The target was the MI domain-containing protein from Rotaria sordida.

Target sequence: MIHLGKTISTNTDPEQCAFKLLQMDLNPQQEMELCQMIMDICVQRRTYEAFFGLLSQALCVFKKEYVQYFEKLIQVQYKTGHGLENVKLRSAAKLFTHLLVTNTMSWAALDHIPIAEEDKTSTSAKFLKMLLSEVIQHLSEPHEIIL

Starting minibinder sequence: NRIERIRELYKDYKEFLRDEFEELARKNPSPEAERQYRRAMTILSSVLDKIEERNIERAEEEERQ

Predicted structure:
Amino acid sequence: MIHLGKTISTNTDPEQCAFKLLQMDLNPQQEMELCQMIMDICVQRRTYEAFFGLLSQALCVFKKEYVQYFEKLIQVQYKTGHGLENVKLRSAAKLFTHLLVTNTMSWAALDHIPIAEEDKTSTSAKFLKMLLSEVIQHLSEPHEIIL
Amino acid sequence: NRIERIRELYKDYKEFLRDEFEELARKNPSPEAERQYRRAMTILSSVLDKIEERNIERAEEEERQ
């Protein structure tokens, strides 16, 4: 395996892609960078693609250490959400929604986020509301199973 | 004070969540959809309560120091 971005971009099956990425013998810093890259590619698409939620989930299922990397990503996104356009922020929220509703990641990841001094108009509040909205919409679909 | 701001912020999150629930329930009033919405509401409200309480505990600890 030569390049992480290329592997992600050329695979159409999330589980096969996760398997290939895990064979690359990455150290923890590189594993964190991989998770950031998955998010970066995801939010750069015109619209959210389910591949990215499924890839992220597969990594976490195959190797539990990946859960903490995605927990770090949601915490960073919560704190820095001001820097993303609404479309990209919604794509990020959709990826995290998939991890939350599949019980791949715990809502407890949000317990450690520092309280902003700002009120309900803060970037943190905006991201949390977007995340809540995506979760409710996802769970409203007739074929979805309970959290 | 800081604790009051935390409580007001999380009250706003819960009101937002309730408003989203009512909108979806109005658009799709089937009993099955309502059961799913209520379960999601219960879970998310509980999540928000836990996060709020931990932030209040942290704020109280900081004021004592």
């Amino acid at each position: 395996m030569i390049h992480l971005g290329k592997t992600i971009s050329t695979n159409t099956d999330p589980e096969q892609c996760a398997f290939k990425l895990l064979q690359m013998d990455l150290n923890p810093q590189q594993e964190m960078e991989l998770c950031q890259m998955i998010m970066d590619i995801c939010v750069q698409r015109r619209t959210y693609e389910a591949f990215f939620g499924l890839l992220s989930q597969a990594l976490c299922v195959f190797k539990k250490e990946y859960v903490q990397y995605f927990e770090k990503l949601i915490q960073v996104q919560y704190k820095t959400g001001h820097g993303l356009e609404n479309v990209k922020l919604r794509s990020a929220a959709k990826l995290f929604t998939h991890l939350l509703v599949t019980n791949t990641m715990s809502w407890a990841a949000l317990d450690h986020i520092p309280i902003a001094e700002e009120d309900k108009t803060s970037t943190s509040a905006k991201f949390l509301k977007m995340l809540l909205s995506e979760v409710i919409q996802h769970l409203s679909e007739p074929h979805e199973i309970i959290l | 004070n800081r604790i009051e701001r935390i409580r007001e912020l999380y009250k706003d999150y819960k009101e937002f969540l309730r408003d989203e629930f009512e909108e979806l329930a109005r658009k799709n009033p089937s009993p099955e959809a309502e059961r799913q919405y209520r379960r999601a509401m219960t879970i998310l409200s509980s999540v928000l309560d836990k996060i709020e309480e931990r932030n209040i505990e942290r704020a109280e600890e900081e004021e004592r120091q």

None of these binders was made or assayed, so every structure and every effect on binding is a computed prediction.

## Candidate 1: positions 54 and 55

The first candidate changed the binder's arginine 54 to glutamate and asparagine 55 to methionine. In the starting design, which served as the reference, these second-helix residues rested against target Asp111 and Ile115, respectively.

The pair was predicted to bind far worse and was dropped. No reliable bound structure emerged. A glutamate beside target Asp111 may have been repelled, although the methionine could also have contributed.

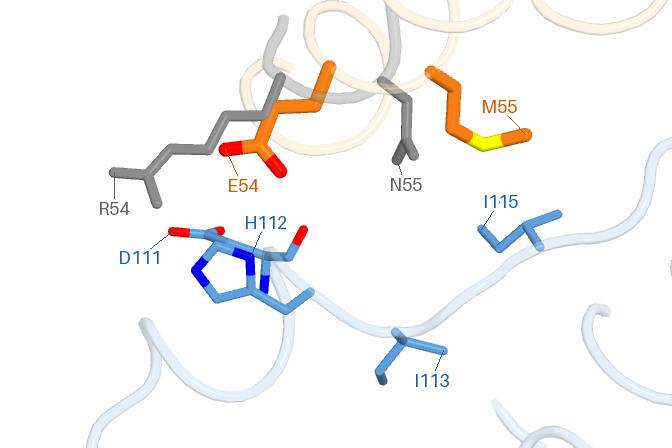
Arginine 54 to glutamate and asparagine 55 to methionine near target Asp111, His112, Ile113 and Ile115, with old side chains gray, new ones orange and target residues blue. Throughout, dashed lines are the polar contacts of just the one model drawn; the description keeps to bonds found in a majority of the models.

## Candidate 2: positions 5 and 13

On the binder's first helix, arginine 5 went to methionine and tyrosine 13 to histidine. Arg5 had formed a salt bridge with target Glu117, while Tyr13 lay against target Ala125, Leu128 and Lys129.

Predicted affinity was lower, and the binder's placement became uncertain. Methionine cannot form a salt bridge and histidine offers less nonpolar surface than tyrosine, so either substitution could have been responsible.

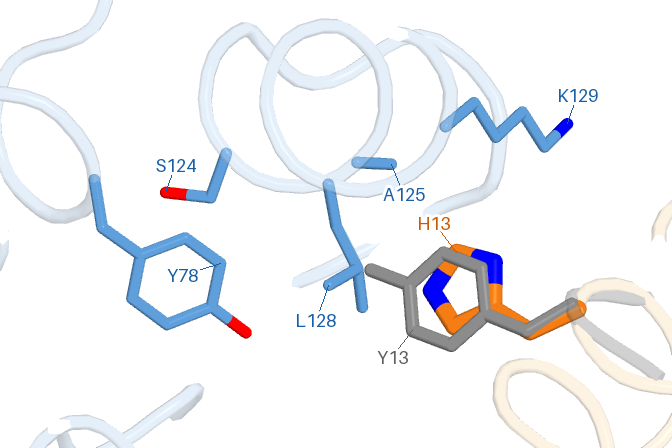
Tyrosine 13 to histidine beside target Ala125, Leu128 and Lys129.

## Candidate 3: positions 13 and 43

Tyrosine 13 to histidine returned, now with isoleucine 43 to glutamate. The binder's Ile43, on the second helix, had packed against target Leu147.

This candidate was also predicted to bind worse. His13 kept target Ala125 and Leu128 but lost Lys129, and Glu43 found no lasting partner. The binder's Glu20 also traded its hydrogen bond to target Ser133 for contact with Ile136. Both substitutions put polar groups against nonpolar surface, which plausibly cost packing.

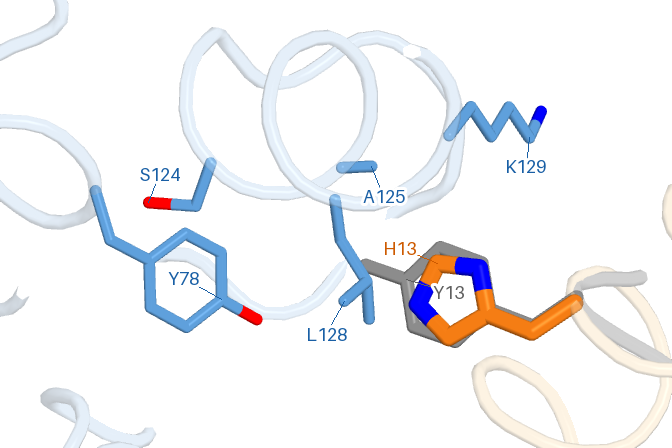
Tyrosine 13 to histidine, with target Tyr78, Ser124, Ala125, Leu128 and Lys129.

## Candidate 4: positions 16 and 24

Next came phenylalanine 16 to tyrosine and leucine 24 to methionine, both on the first helix. Phe16 had touched target Lys129 and Ser133, and Leu24 had touched target Ile136 and Gln137.

Together they were predicted to weaken binding. Met24 preserved the leucine's contacts, but Tyr16 held only Lys129. Farther off, the binder's Leu9 lost target Lys120, and its Arg58 lost a hydrogen bond to the target backbone. The added hydroxyl may have nudged the binder, though its effect was not isolated.

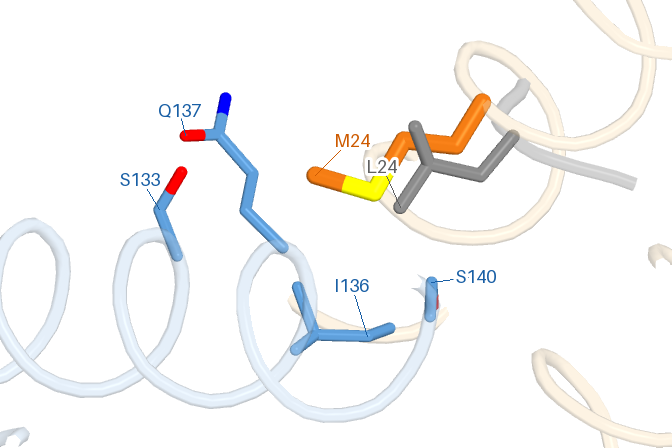
Leucine 24 to methionine near target Ser133, Ile136, Gln137 and Ser140.

## Candidate 5: positions 16 and 37

Phenylalanine 16 to methionine was combined with tyrosine 37 to lysine. This removed the ring lying on target Lys129 and Ser133, along with a second-helix ring lying on target Ser140.

By the score, the candidate was far inferior, and it had no dependable pose. Flexible chains may have been poor replacements for the flat, rigid rings.

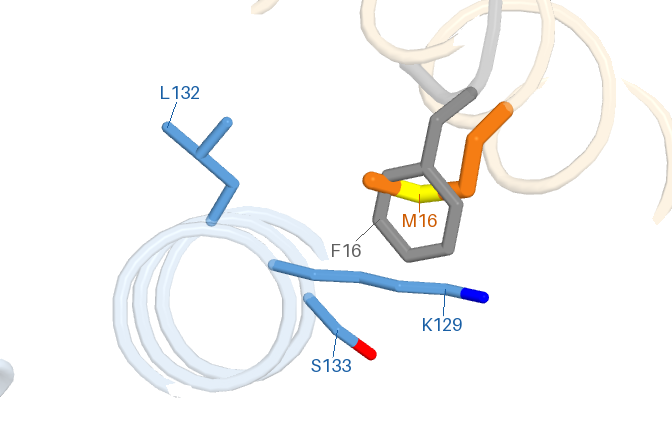
Phenylalanine 16 to methionine beside target Lys129, Leu132 and Ser133.

## Candidate 6: position 16

A single substitution, phenylalanine 16 to aspartate, placed a short acidic group where the ring had met target Lys129 and Ser133.

Predicted affinity fell sharply, and the complex could not be modelled with confidence. Despite the nearby positive charge, this site probably needed nonpolar bulk: a lysine's long hydrocarbon stem is itself a packing surface.

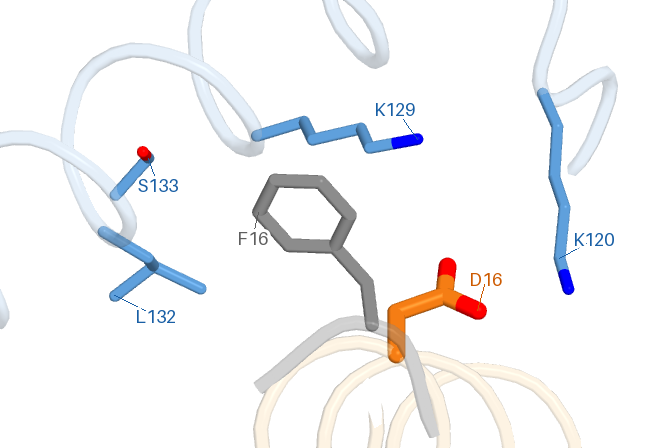
Phenylalanine 16 to aspartate, with target Lys120, Lys129, Leu132 and Ser133.

## Candidate 7: position 56

Isoleucine 56 to valine trimmed one carbon from a second-helix residue that had no consistent contact with the target.

The candidate was predicted to bind better and became the reference. Val56 made no consistent contact either, so the interface did not explain the gain.

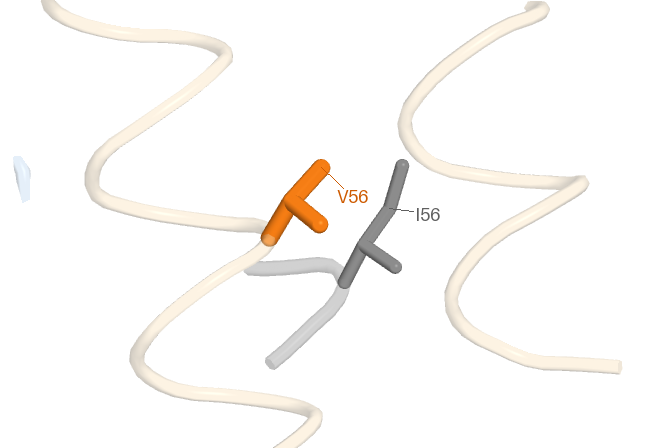
Isoleucine 56 to valine, with no target residue near enough to draw.

## Candidate 8: position 13

Tyrosine 13 to glycine removed the whole side chain that had covered target Ala125, Leu128 and Lys129.

This was predicted to weaken binding greatly, leaving no trustworthy pose. Glycine probably left that patch uncovered, and its flexibility may also have destabilized the first helix.

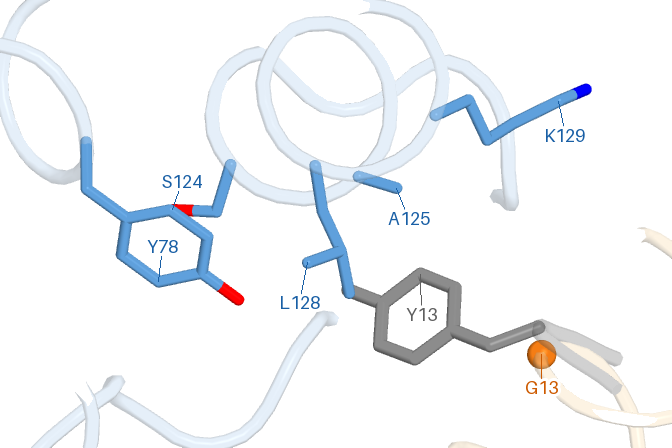
Tyrosine 13 to glycine near target Ala125, Leu128 and Lys129.

## Candidate 9: positions 12 and 20

Two first-helix acids changed, aspartate 12 to isoleucine and glutamate 20 to aspartate. Asp12 had touched target Lys120 and formed a salt bridge with Lys129, while Glu20 had hydrogen-bonded to target Ser133.

The result was predicted to bind much worse, and its position on the target was unresolved. Isoleucine gave up the charge pairing, and the shorter Asp20 may have lacked reach. Their effects could not be separated.

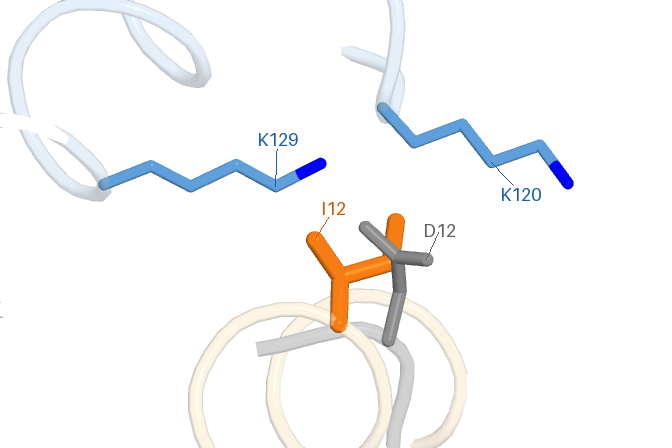
Aspartate 12 to isoleucine near target Lys120 and Lys129, with the candidate overlaid on the reference pose.

## Candidate 10: positions 13 and 37

Here tyrosine 13 went to alanine and tyrosine 37 to glutamate. The former had packed against target Ala125, Leu128 and Lys129, the latter against target Ser140.

The candidate was inferior by the score. Ala13 only grazed target Leu128 and Leu132, and Glu37 hardly reached Ser140. Neighboring contacts shifted, with the binder's Leu17 and Glu20 gaining target Ile136 as its Leu44 lost it. Alanine was probably too small for its site, though the glutamate may have shared the cost.

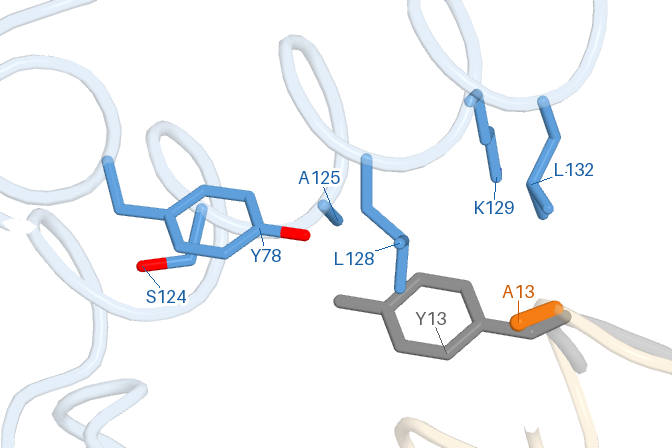
Tyrosine 13 to alanine, with target Ala125, Leu128, Lys129 and Leu132.

## Candidate 11: position 55

Asparagine 55 to isoleucine altered a binder residue that, in the current reference, only brushed target Asp111 and Ile113.

Predicted affinity was about the same, and the reference stayed. Ile55 packed against target Ile115, a sensible nonpolar pairing that apparently added little.

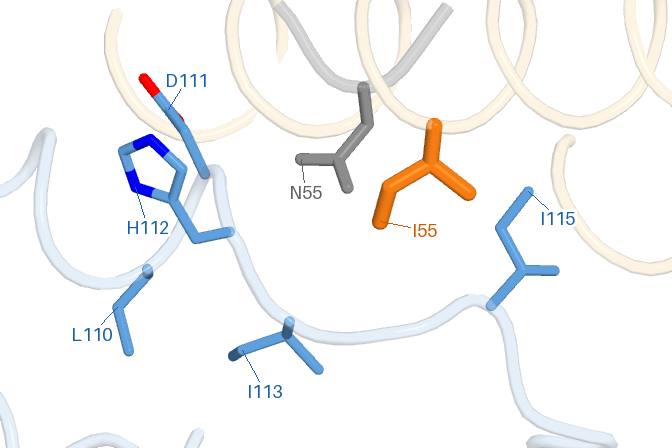
Asparagine 55 to isoleucine beside target Asp111, Ile113 and Ile115.

## Candidate 12: positions 37 and 39

This candidate paired tyrosine 37 to phenylalanine with arginine 39 to lysine on the second helix. Tyr37 had rested on target Ser140, while Arg39 had no stable partner in the reference.

It was predicted to bind about equally well and was not kept. Phe37 retained Ser140, and Lys39 reached target Ile145. The tyrosine's hydroxyl therefore seemed dispensable.

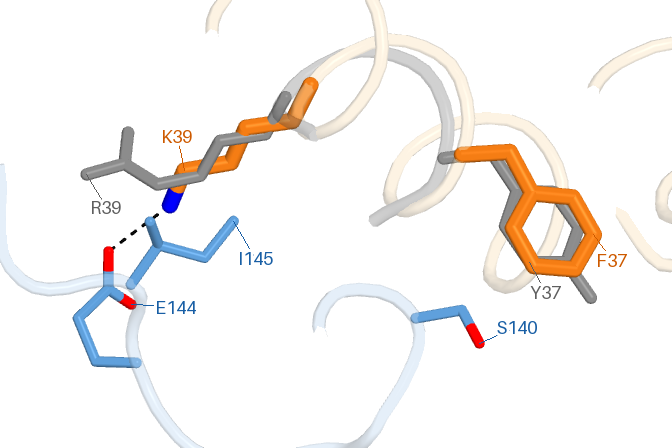
Tyrosine 37 to phenylalanine and arginine 39 to lysine near target Ser140, Glu144 and Ile145.

## Candidate 13: positions 16 and 24

Phenylalanine 16 to methionine appeared again, alongside leucine 24 to isoleucine. Phe16 had packed against target Lys129 and Ser133, and Leu24 against target Ile136.

Predicted affinity was far lower, with no convincing bound arrangement. Every candidate lacking Phe16 had now fared worse, suggesting a need for that particular ring, although methionine was never tried alone.

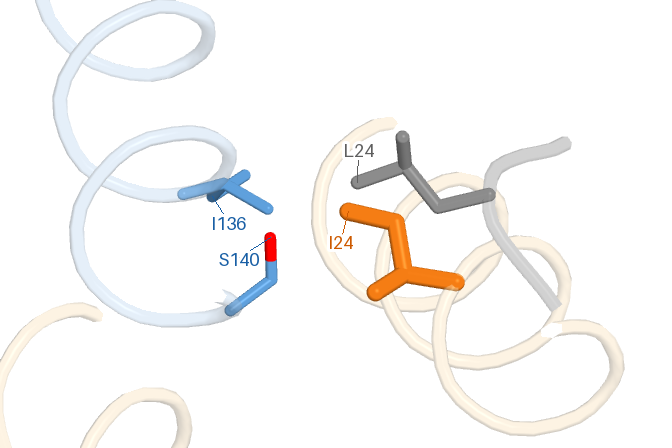
Leucine 24 to isoleucine beside target Ile136 and Ser140.

## Candidate 14: positions 17 and 36

Leucine 17 went to isoleucine on the first helix, and glutamine 36 to arginine on the second. Leu17 had just skimmed target Ile136, while Gln36 lay loosely against target Leu139, Ser140, Glu141, Pro142 and Ile145.

The pair was predicted to strengthen binding and joined Val56 in the new reference. Ile17 packed against target Leu132 and Ile136. Arg36 hydrogen-bonded to the backbone of target Ser140 and lay along Glu141 and Pro142. The binder's Leu44 also gained target Leu132, while its Leu24 lost Ile136. Isoleucine's branching and arginine's reach each seemed to firm up a marginal contact, so either could have helped.

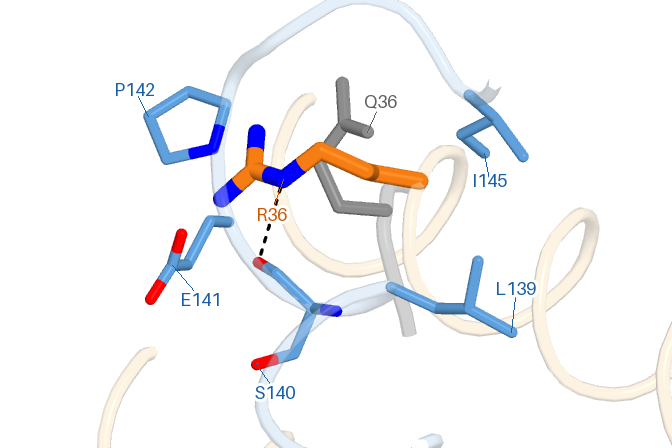
Glutamine 36 to arginine, with target Leu139, Ser140, Glu141, Pro142 and Ile145.

## Candidate 15: position 51

Isoleucine 51 to lysine introduced a charge on the second helix, where the binder had packed against target Leu110 and Ile113.

The candidate was predicted to bind far worse. The binder took a different pose, in which Lys51 had no persistent target contact. Burying a charge against those nonpolar residues was probably too costly.

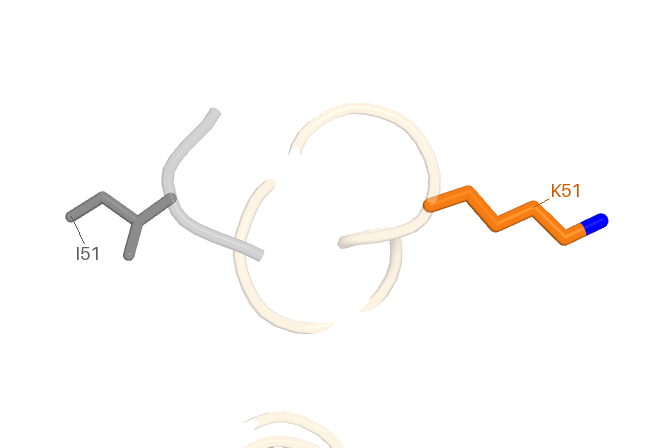
Isoleucine 51 to lysine with the two binders superimposed and no target residue near enough to draw.

## Candidate 16: positions 13 and 55

Tyrosine 13 to leucine was combined with asparagine 55 to isoleucine. Tyr13 had covered target Ala125, Leu128 and Lys129, and in this reference Asn55 hydrogen-bonded to the backbone of target Asp111 and Ile113.

The candidate was superior by the score, and both substitutions were carried forward. Leu13 kept target Leu128 and Lys129 and added Leu132, while Ile55 rested on target Asp111. The binder's Leu9 gained target Ile115 and Ala125, and its Phe16 gained Leu132.

Leucine may have let the helix sit closer while supplying the nonpolar bulk that histidine, alanine and glycine lacked. Ile55 alone had been neutral, which pointed toward Leu13, but that comparison used an earlier reference.

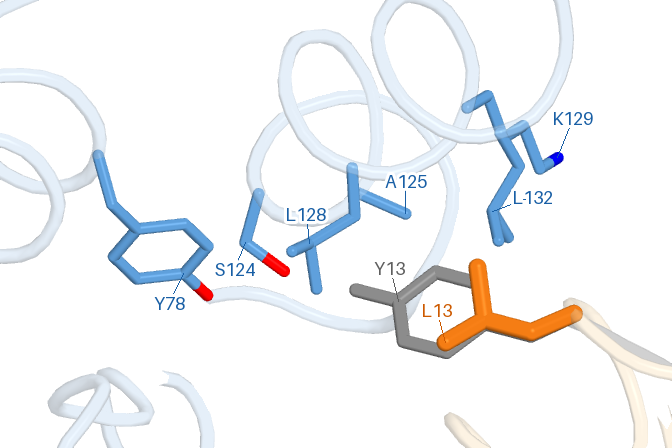
Tyrosine 13 to leucine among target Ala125, Leu128, Lys129 and Leu132.

## Candidate 17: position 37

Tyrosine 37 to asparagine replaced the binder's ring on target Ser140 with a small polar group.

Predicted affinity was essentially unchanged, so the reference stood. Asn37 scarcely met Ser140, while the binder's Ile55 gained target Ile115 and its Phe16 lost Leu132. The ring appeared unnecessary here, suggesting that the losses in candidates 5 and 10 came from the accompanying substitutions or from placing a charge at 37.

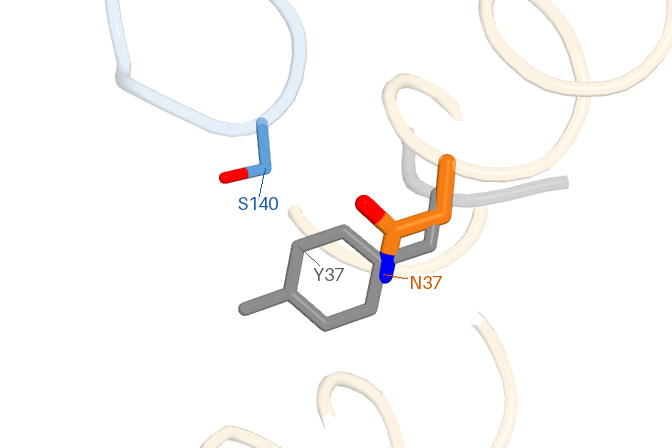
Tyrosine 37 to asparagine beside target Ser140.

## What this target wants

The best design was candidate 16, carrying Leu13, Ile17, Arg36, Ile55 and Val56. It had a confidently modelled interface and was predicted to bind far better than the start.

Final sequence: NRIERIRELYKDLKEFIRDEFEELARKNPSPEAERRYRRAMTILSSVLDKIEERIVERAEEEERQ

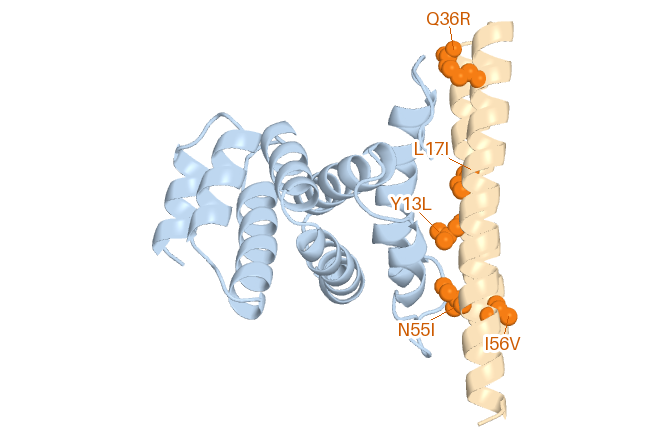
The final complex, with the target pale blue, the binder pale orange and the substituted side chains as orange spheres.

The predictions favored a nonpolar core centered on target Leu132. On the binder's first helix, that meant leucine at 13, phenylalanine at 16 and isoleucine at 17. On the second, Leu44, Val47, Leu48 and Ile51 together covered target Trp107, Leu110, Leu132, Val135 and Ile136, with Ile43 against target Ile145 and Leu147. Binder positions 44, 47 and 48 were never varied, so their role was inferred from contacts alone.

Around that core, the favored design used complementary polar groups. The binder's Asp12 paired with target Lys129 and its Arg54 with target Asp111, while Arg5, Arg36 and Arg58 hydrogen-bonded to the target backbone. Binder position 37 tolerated phenylalanine or asparagine, and position 55 accepted asparagine or isoleucine.

The predictions argued most clearly against a charge at binder positions 16 or 51 and against glycine at 13. Paired substitutions also cautioned against other replacements for Phe16, histidine or alanine at 13, glutamate at 43, and giving up the charges of Arg5, Asp12 or Arg54.